Nanobody design against a Vibrio enolase N-terminal domain-containing protein

The starting nanobody covered a largely helical surface of its target, an enolase N-terminal domain-containing protein from Vibrio. Hydrophobic side chains lay there among acidic and basic ones. All three of the binder's variable loops, CDR1 to CDR3, touched this surface, as did part of its framework.

Target sequence: MALIKAVTAKKGTDSKGDETIIAIVTLESGKSGRASPPPSFFNGLSEVERNDLVAKSIKTINELLNDKIMSLDSFQQEKIDNELISTDDLDKESVLAKISVLTVSLANARAAANEKNIPLYEHIASLSRSHIKIRD

Starting binder sequence: QVQLQESGGGLVQAGGSLRLSCAASGRTFSIFVMAWFRQTPGKEREFVAAILVTGTLILYADSVKGRLTISRGNAKNTVSLQMNVLKPDDTAVYYCAAIVMTPDREYTYWGQGTQVTVSS

This is the structural model for those sequences.
């Protein structure tokens, strides 16, 4: 069991110098995971629109998403993802929802891998809902 | 290294359907997100749809809601995009993308793209 203590976000800068968000999932153990959204999710936005989206995403994560998944078990990624997408106050179709939810989901996966003391790719592989390998 | 290969593009009349597929191959990797983006000449690639590793978190762009459906394929590391009620505005090169985890670090990989053309 790896209970989520807090979900937070702060402003960051991507490799091109543009504003982004950094989401942080912190577990009761003190271990954490961090993530930022892929830069392509900001494509087509003006600088003003991007900065506004970054600010709104930080607020959404710190307030809304934190309340939804705090105290849940970080190891249960499917339950976490269901809670994130079921949030009533988010327009699931909006860029805000996409950036906020995706980033928190990845941060949680990193926190869980860190808690298990295994490489992230190994943890992600265990979460795969891949169907039966093709045999024959 | 990981490679993404799209298939299923082509020419279709407005109102028609196409199904795109993307398969990832390579050594020692896992995929957190598989996604579709599209691009028209002179514009940046725009997000279309994404599906996360658990399969329960699925995201769509507003412009394609209700017409396009992303799903996991039967083969491992495969994703499909079912495109229905196609409009001329859906004409674009469609790219598969993935956030991939390797032992060293995470990467974003892109496919070569497949052309979808919707005639009126």
């Amino acid at each position: 069991m790896a209970l989520i203590k807090a979900v937070t976000a702060k402003k960051g800068t991507d490799s091109k110098g543009d504003e982004t968000i950094i989401a942080i999932v912190t577990l009761e153990s003190g271990k954490s995971g961090r993530a930022s959204p892929p830069p392509s999710f900001f494509n087509g936005l003006s600088e003003v629109e991007r900065n506004d989206l970054v600010a709104k995403s930080i607020k959404t994560i710190n307030e809304l998403l934190n309340d939804k998944i705090m105290s849940l078990d970080s190891f249960q990624q499917e339950k976490i993802d269901n809670e994130l997408i079921s949030t009533d106050d988010l327009d699931k179709e909006s860029v805000l929802a996409k950036i906020s939810v995706l980033t928190v989901s990845l941060a949680n996966a990193r926190a869980a891998a860190n808690e298990k003391n295994i490489p992230l790719y190994e943890h992600i592989a265990s979460l795969s809902r891949s169907h039966i390998k093709i045999r024959d | 290294q990981v490679q993404l290969q799209e298939s299923g593009g082509g020419l279709v009349q407005a109102g028609g359907s196409l199904r795109l597929s993307c398969a990832a191959s390579g050594r020692t990797f896992s995929i957190f997100v598989m996604a579709w983006f599209r691009q028209t000449p002179g514009k940046e690639r725009e997000f279309v749809a994404a599906i996360l590793v658990t399969g329960t978190l699925i995201l769509y762009a507003d412009s394609v809601k209700g017409r396009l459906t992303i799903s996991r394929g039967n083969a491992k590391n495969t994703v499909s995009l079912q495109m229905n009620v196609l409009k001329p505005d859906d004409t674009a090169v469609y790219y598969c993308a993935a956030i991939v985890m390797t032992p060293d670090r995470e990467y974003t990989y892109w496919g070569q793209g497949t052309q979808v053309t919707v005639s009126s």

All structures and outcomes here were computed predictions, not experimental measurements. Each candidate was made from, and compared with, the template, meaning the best design up to that point.

1. The F32W/L57W variant was predicted to bind far less tightly than the template. In CDR1, W32 kept the phenylalanine's contacts with target S105, L106 and I124 and added Q77 and A109. In CDR2, W57 left target D81 and spread onto I85, A97, K98 and L102. Nearby, binder V53 and T54 lost contacts, suggesting that the larger rings crowded the site. Neither mutation was kept.

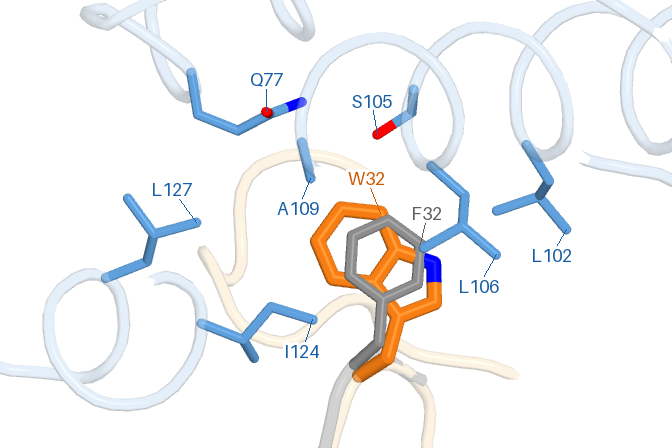
F32W is shown with the old side chain in gray, the new one in orange, and target residues including Q77, S105, L106 and I124 in blue. Only one of the repeated predictions is pictured each time, with dashes for its possible hydrogen bonds; the text counts only contacts that most of the models share.

2. L59Y/M101W was judged likely to be detrimental to binding. In CDR2, Y59 added a hydrogen bond to the backbone of target L102. In CDR3, W101 left the methionine's partners, target L120 and Y121, for A35 to P38, L106 and R110. The binder shifted and its T28 and S30 lost contacts with target Y121, which may have outweighed the gains. The template stayed.

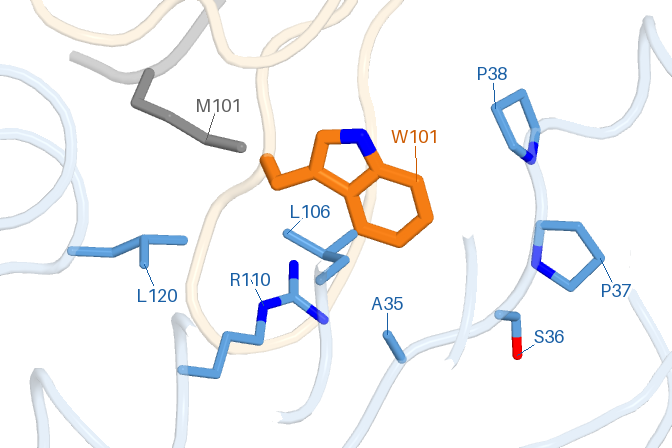
M101W is shown near target A35 to P38, L106, R110 and L120, with the old binder laid onto the new pose.

3. Carrying D104N/R105Y, the binder was expected to attach more firmly. Neither CDR3 position had a steady target contact before or after, so direct contacts did not explain the gain. Elsewhere, binder T54 reached target H131, framework N74 reached target S128, and binder D62 no longer sat near the like charge of target E93. This candidate became the template.

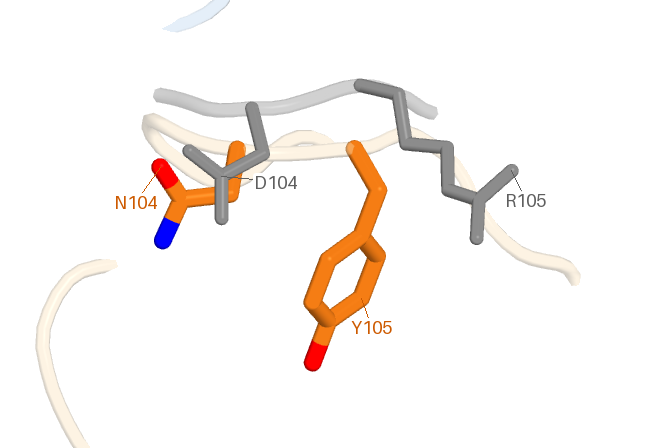
D104N/R105Y is shown with no target residue close enough to be drawn.

4. P103Y/E106W made predicted binding far worse. In CDR3, Y103 exchanged the proline's contact with target Y121 for a backbone hydrogen bond to R110. Binder W106 gave up the glutamate's salt bridge to that arginine and met target S36, P37, P38 and L106. The binder moved, loosening its S30. Lost charge pairing or an altered loop shape could have been responsible, and both mutations were dropped.

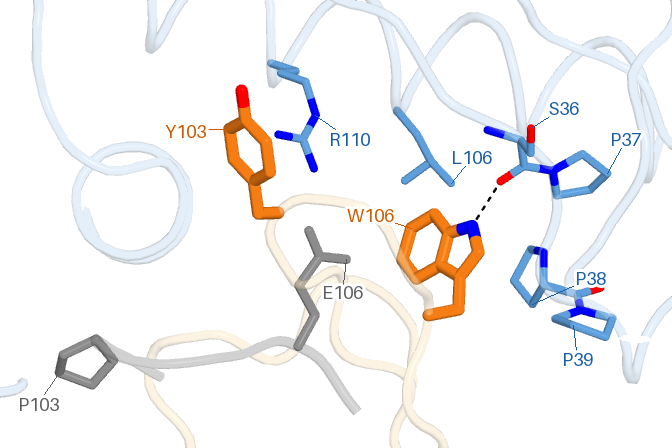
P103Y/E106W is shown near target S36 to P39, L106 and R110, with the old binder laid onto the new pose.

5. The V53A/P103I/E106D variant was modelled as binding less tightly. In CDR2, valine had rested against target L127 and S128, whereas the shorter A53 only grazed S128. Binder D106 preserved the salt bridge to target R110, and binder I103 left target Y121 for a backbone hydrogen bond to that arginine. The pose shifted and binder S30 again lost contacts, so keeping the charge pair was apparently not enough. The template was unchanged.

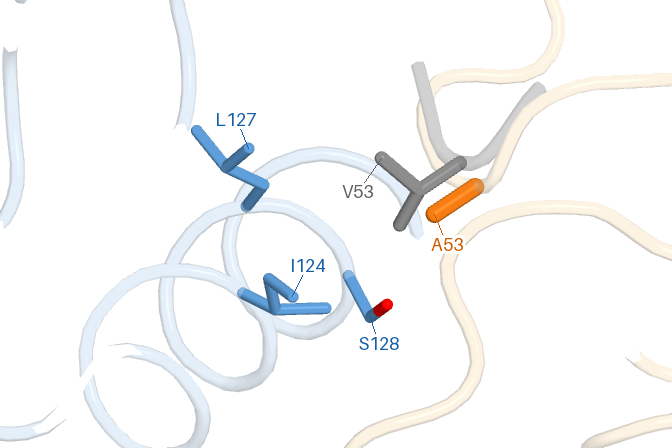
V53A is shown beside target I124, L127 and S128.

6. S30G/F32Y/T56V was predicted to benefit binding. Binder Y32 retained the ring's packing, added target A109 and hydrogen-bonded to Q77 and S105, a plausible match for a hydrophobic site with polar groups at its edge. In CDR2, V56 added target D81 to the threonine's E78 and N82 contacts. In CDR1, G30 surrendered the serine's hydrogen bond to the target Y121 backbone. Their contributions could not be separated, and all three entered the template.

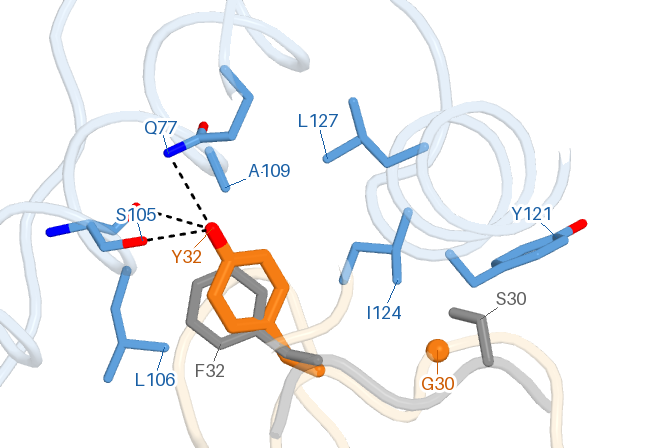
F32Y/S30G is shown with target residues including Q77, S105, L106, Y121 and I124.

7. With Y32D/V56A, the binder was expected to attach less firmly. Binder D32 still touched target L106 and formed a salt bridge with R110, but lost the tyrosine's hydrogen bonds and other packing. Binder A56 withdrew from target E78 and N82, only brushing D81. The pose changed and framework E44 lost its hydrogen bond to target G44. The new charge pair seemed insufficient compensation, and the candidate was set aside.

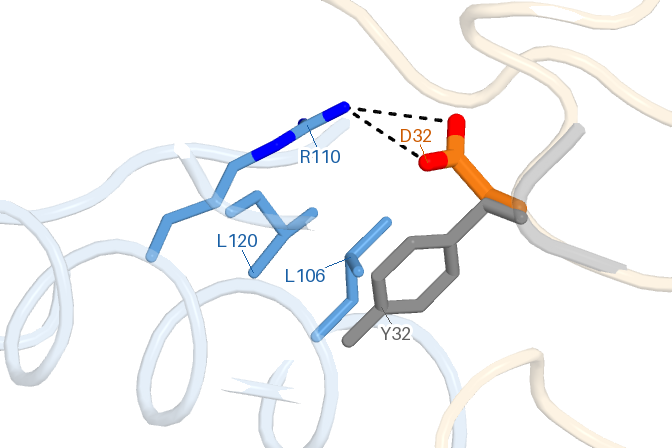
Y32D is shown near target L106, R110 and L120, with the old binder laid onto the new pose.

8. Y32G/L52V/Y105G left predicted binding about the same. Binder G32 lost nearly all the tyrosine's contacts, V52 in CDR2 only skimmed the leucine's partner, target L102, and binder G105 lost a backbone hydrogen bond to target R110. The contacts did not explain why these losses were tolerated, but the result cautioned against calling binder Y32 indispensable. The template was retained.

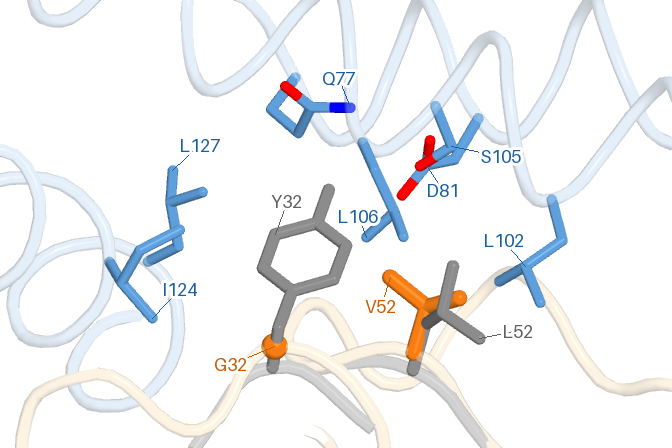
Y32G/L52V is shown with target residues including Q77, D81, L102, S105 and I124.

9. The A50L/L52T variant was computed to bind more tightly. In CDR2, alanine had scarcely reached target F41, while L50 lay against its ring. Binder T52 traded the leucine's contact with target L102 for a hydrogen bond to D81, and binder L59 gained target I85. Covering an aromatic ring and offering a hydroxyl to a carboxylate could each have helped. Both mutations were carried forward.

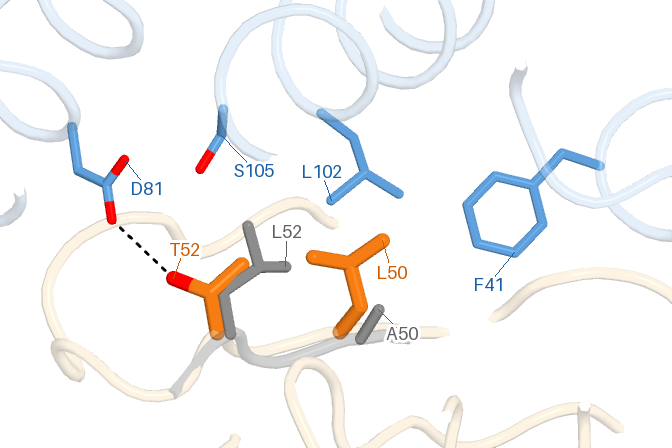
A50L/L52T is shown with target F41, D81, L102 and S105.

10. M101H/P103L/Y105D was modelled as detrimental to binding. Binder H101 kept the methionine's hydrophobic partners, target L106, L120 and I124, but lost R110, while binder L103 settled against target P119 and Y121. Binder positions 102, 103 and 105 all lost backbone hydrogen bonds to target R110, and binder E106 lost its salt bridge. Releasing this arginine probably accounted for the decline. None was kept.

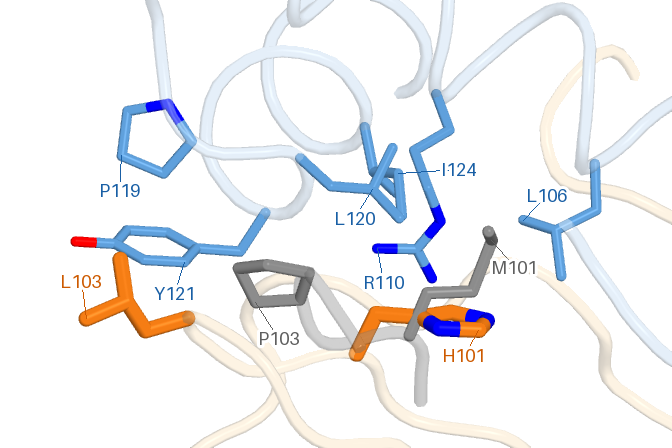
M101H/P103L is shown with target L106, R110, P119, L120, Y121 and I124.

11. Carrying I31Q/Y32K, the binder was predicted to attach far less firmly. In the template's CDR1, I31 had only grazed target I124, while Y32 had packed against it and bonded to target Q77 and S105. No reliable pose emerged, so new contacts could not be read. Lysine may have been unsuited to a partly hydrophobic site near target R110, although I31Q could also have contributed. The template stood.

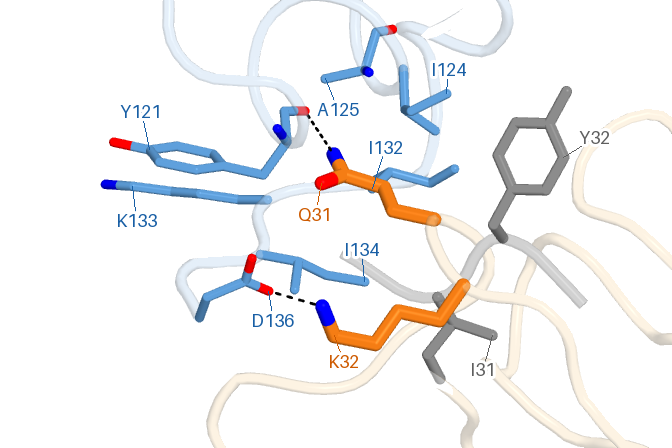
I31Q/Y32K is shown with target residues including Y121, I124, A125 and I132.

12. L50K/L57F made computed binding far worse. Binder L50 had covered target F41, and binder L57 had lain against target D81 and V101. The candidate could not be placed with confidence. A charge beside the target's aromatic ring and excess bulk at binder position 57 were therefore only possible explanations. Both mutations were discarded.

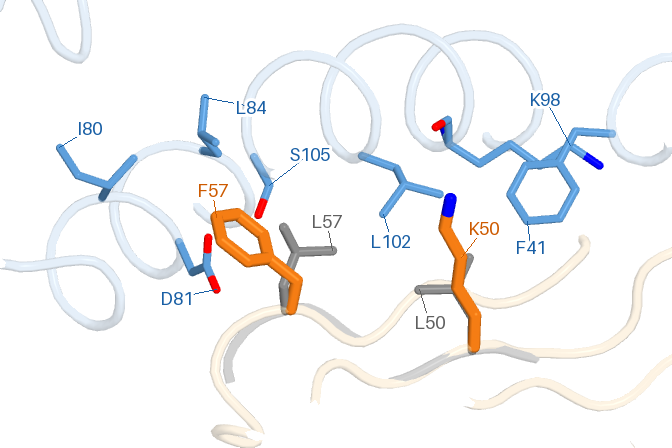
L50K/L57F is shown near target F41, D81, K98 and L102, with the variant laid onto the earlier design's pose.

13. The G30S/V53L variant was expected to bind less tightly. Restoring binder S30 did not restore its earlier hydrogen bond to target Y121. Binder L53 kept target L127 but exchanged S128 for I124, and framework N74 lost both its packing and its hydrogen bond with target S128. The longer leucine may have unsettled this edge of the interface. The template was unchanged.

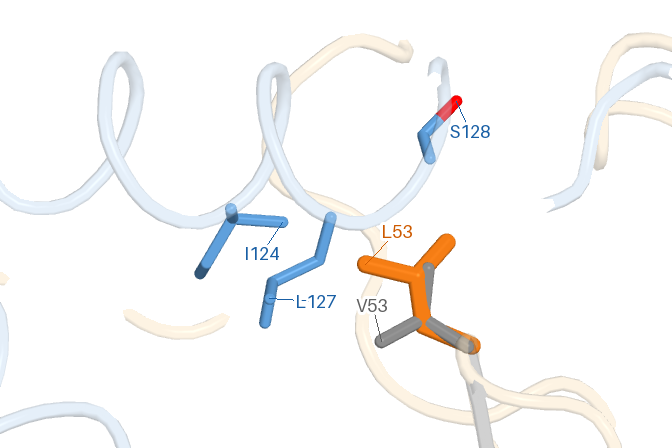
V53L is shown beside target I124, L127 and S128.

14. L50Q/G55T was judged likely to weaken binding. The polar Q50 made only glancing contact with target F41, which leucine had covered. Also in CDR2, position 55 stayed peripheral, brushing target H131 instead of R135. Binder T52 and N74 lost their hydrogen bonds to target D81 and S128, respectively. Poorer hydrophobic packing or the loss of a flexible glycine could have explained this. Neither mutation was adopted.

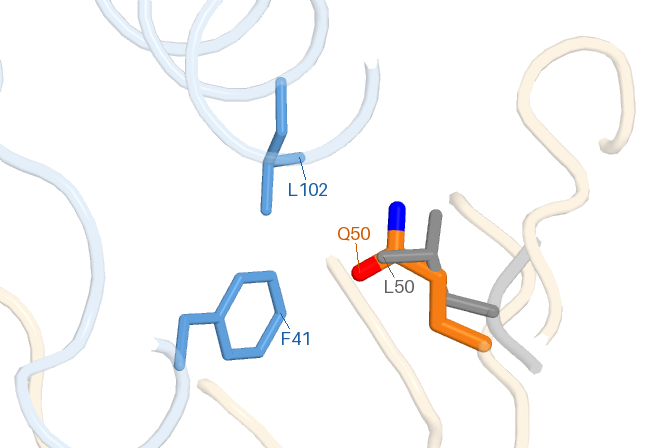
L50Q is shown beside target F41 and L102.

15. With Y32W/L57E, the binder was modelled as attaching far less firmly. Binder W32 extended its packing to target L127 but lacked the tyrosine's hydrogen bonds. Binder E57 lost the leucine's contact with target V101 and put a negative charge beside D81. The pose shifted and binder T52 lost its bond to that aspartate. Repulsion and ring bulk were both plausible causes, and the template stayed.

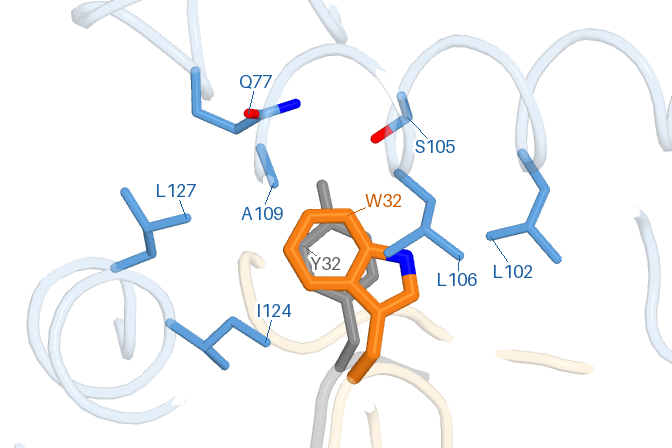
Y32W is shown with target residues including Q77, S105, L106, I124 and L127.

16. T54E/L57Y made predicted binding far worse. In CDR2, T54 had hydrogen-bonded to target D81 and touched Q77, E78 and H131. Glutamate instead touched target L127 and brought a like charge near D81. Binder Y57 added target I85 and L102, including a hydrogen bond to the latter's backbone, but binder T52 and N74 lost their own bonds. Repulsion, crowding or both probably outweighed the additions. The candidate was dropped.

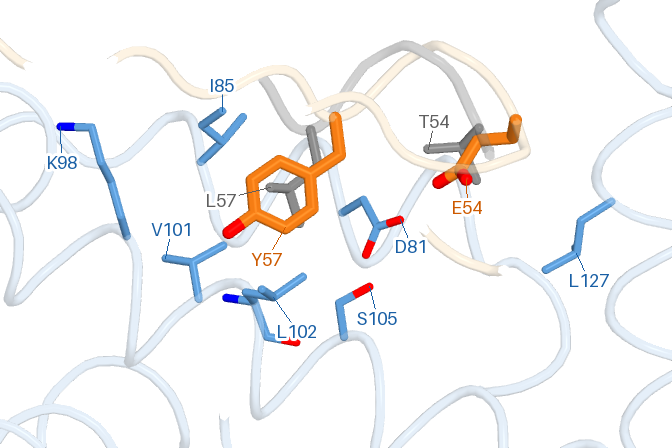
T54E/L57Y is shown with target residues including D81, I85, V101, L102 and L127.

The best design was candidate 9, which combined S30G/F32Y/A50L/L52T/T56V/D104N/R105Y. It was predicted to bind far better than the starting nanobody, with a confidently modelled interface.

Final binder sequence: QVQLQESGGGLVQAGGSLRLSCAASGRTFGIYVMAWFRQTPGKEREFVALITVTGVLILYADSVKGRLTISRGNAKNTVSLQMNVLKPDDTAVYYCAAIVMTPNYEYTYWGQGTQVTVSS

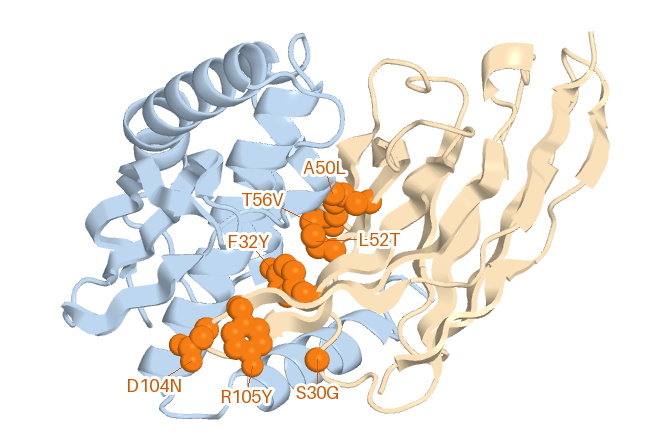
The whole final complex is shown with the target in pale blue, the binder in pale orange and the side chains that differ from the start as orange spheres.

Since mutations always came in groups, preferences at single positions remained inferences. Around target D81, the predictions favored compact, uncharged CDR2 residues: T52 and T54 for hydrogen bonding, and V56 and L57 for packing. They also favored binder L50 on target F41, alongside framework F37 and F47, and binder V53 against target L127 and S128. In CDR1, Y32 suited the mixed polar and hydrophobic site formed by target Q77, S105, L106 and I124, although glycine was tolerated in one combination. In CDR3, the preferred arrangement had the flexible, hydrophobic M101 against target L106, L120 and I124, with the loop's backbone and acidic E106 holding target R110.

The predictions argued against acidic side chains near target D81, polar or charged ones at binder position 50, and tryptophan or a charge at binder position 32. Every candidate that replaced binder V53, M101, P103 or E106 lost predicted affinity, and every one that replaced L57, whether with an aromatic ring or glutamate, lost a great deal. Larger rings often touched more of the target in poorer designs, so the predictions favored side chains that fitted their site while leaving neighboring contacts intact.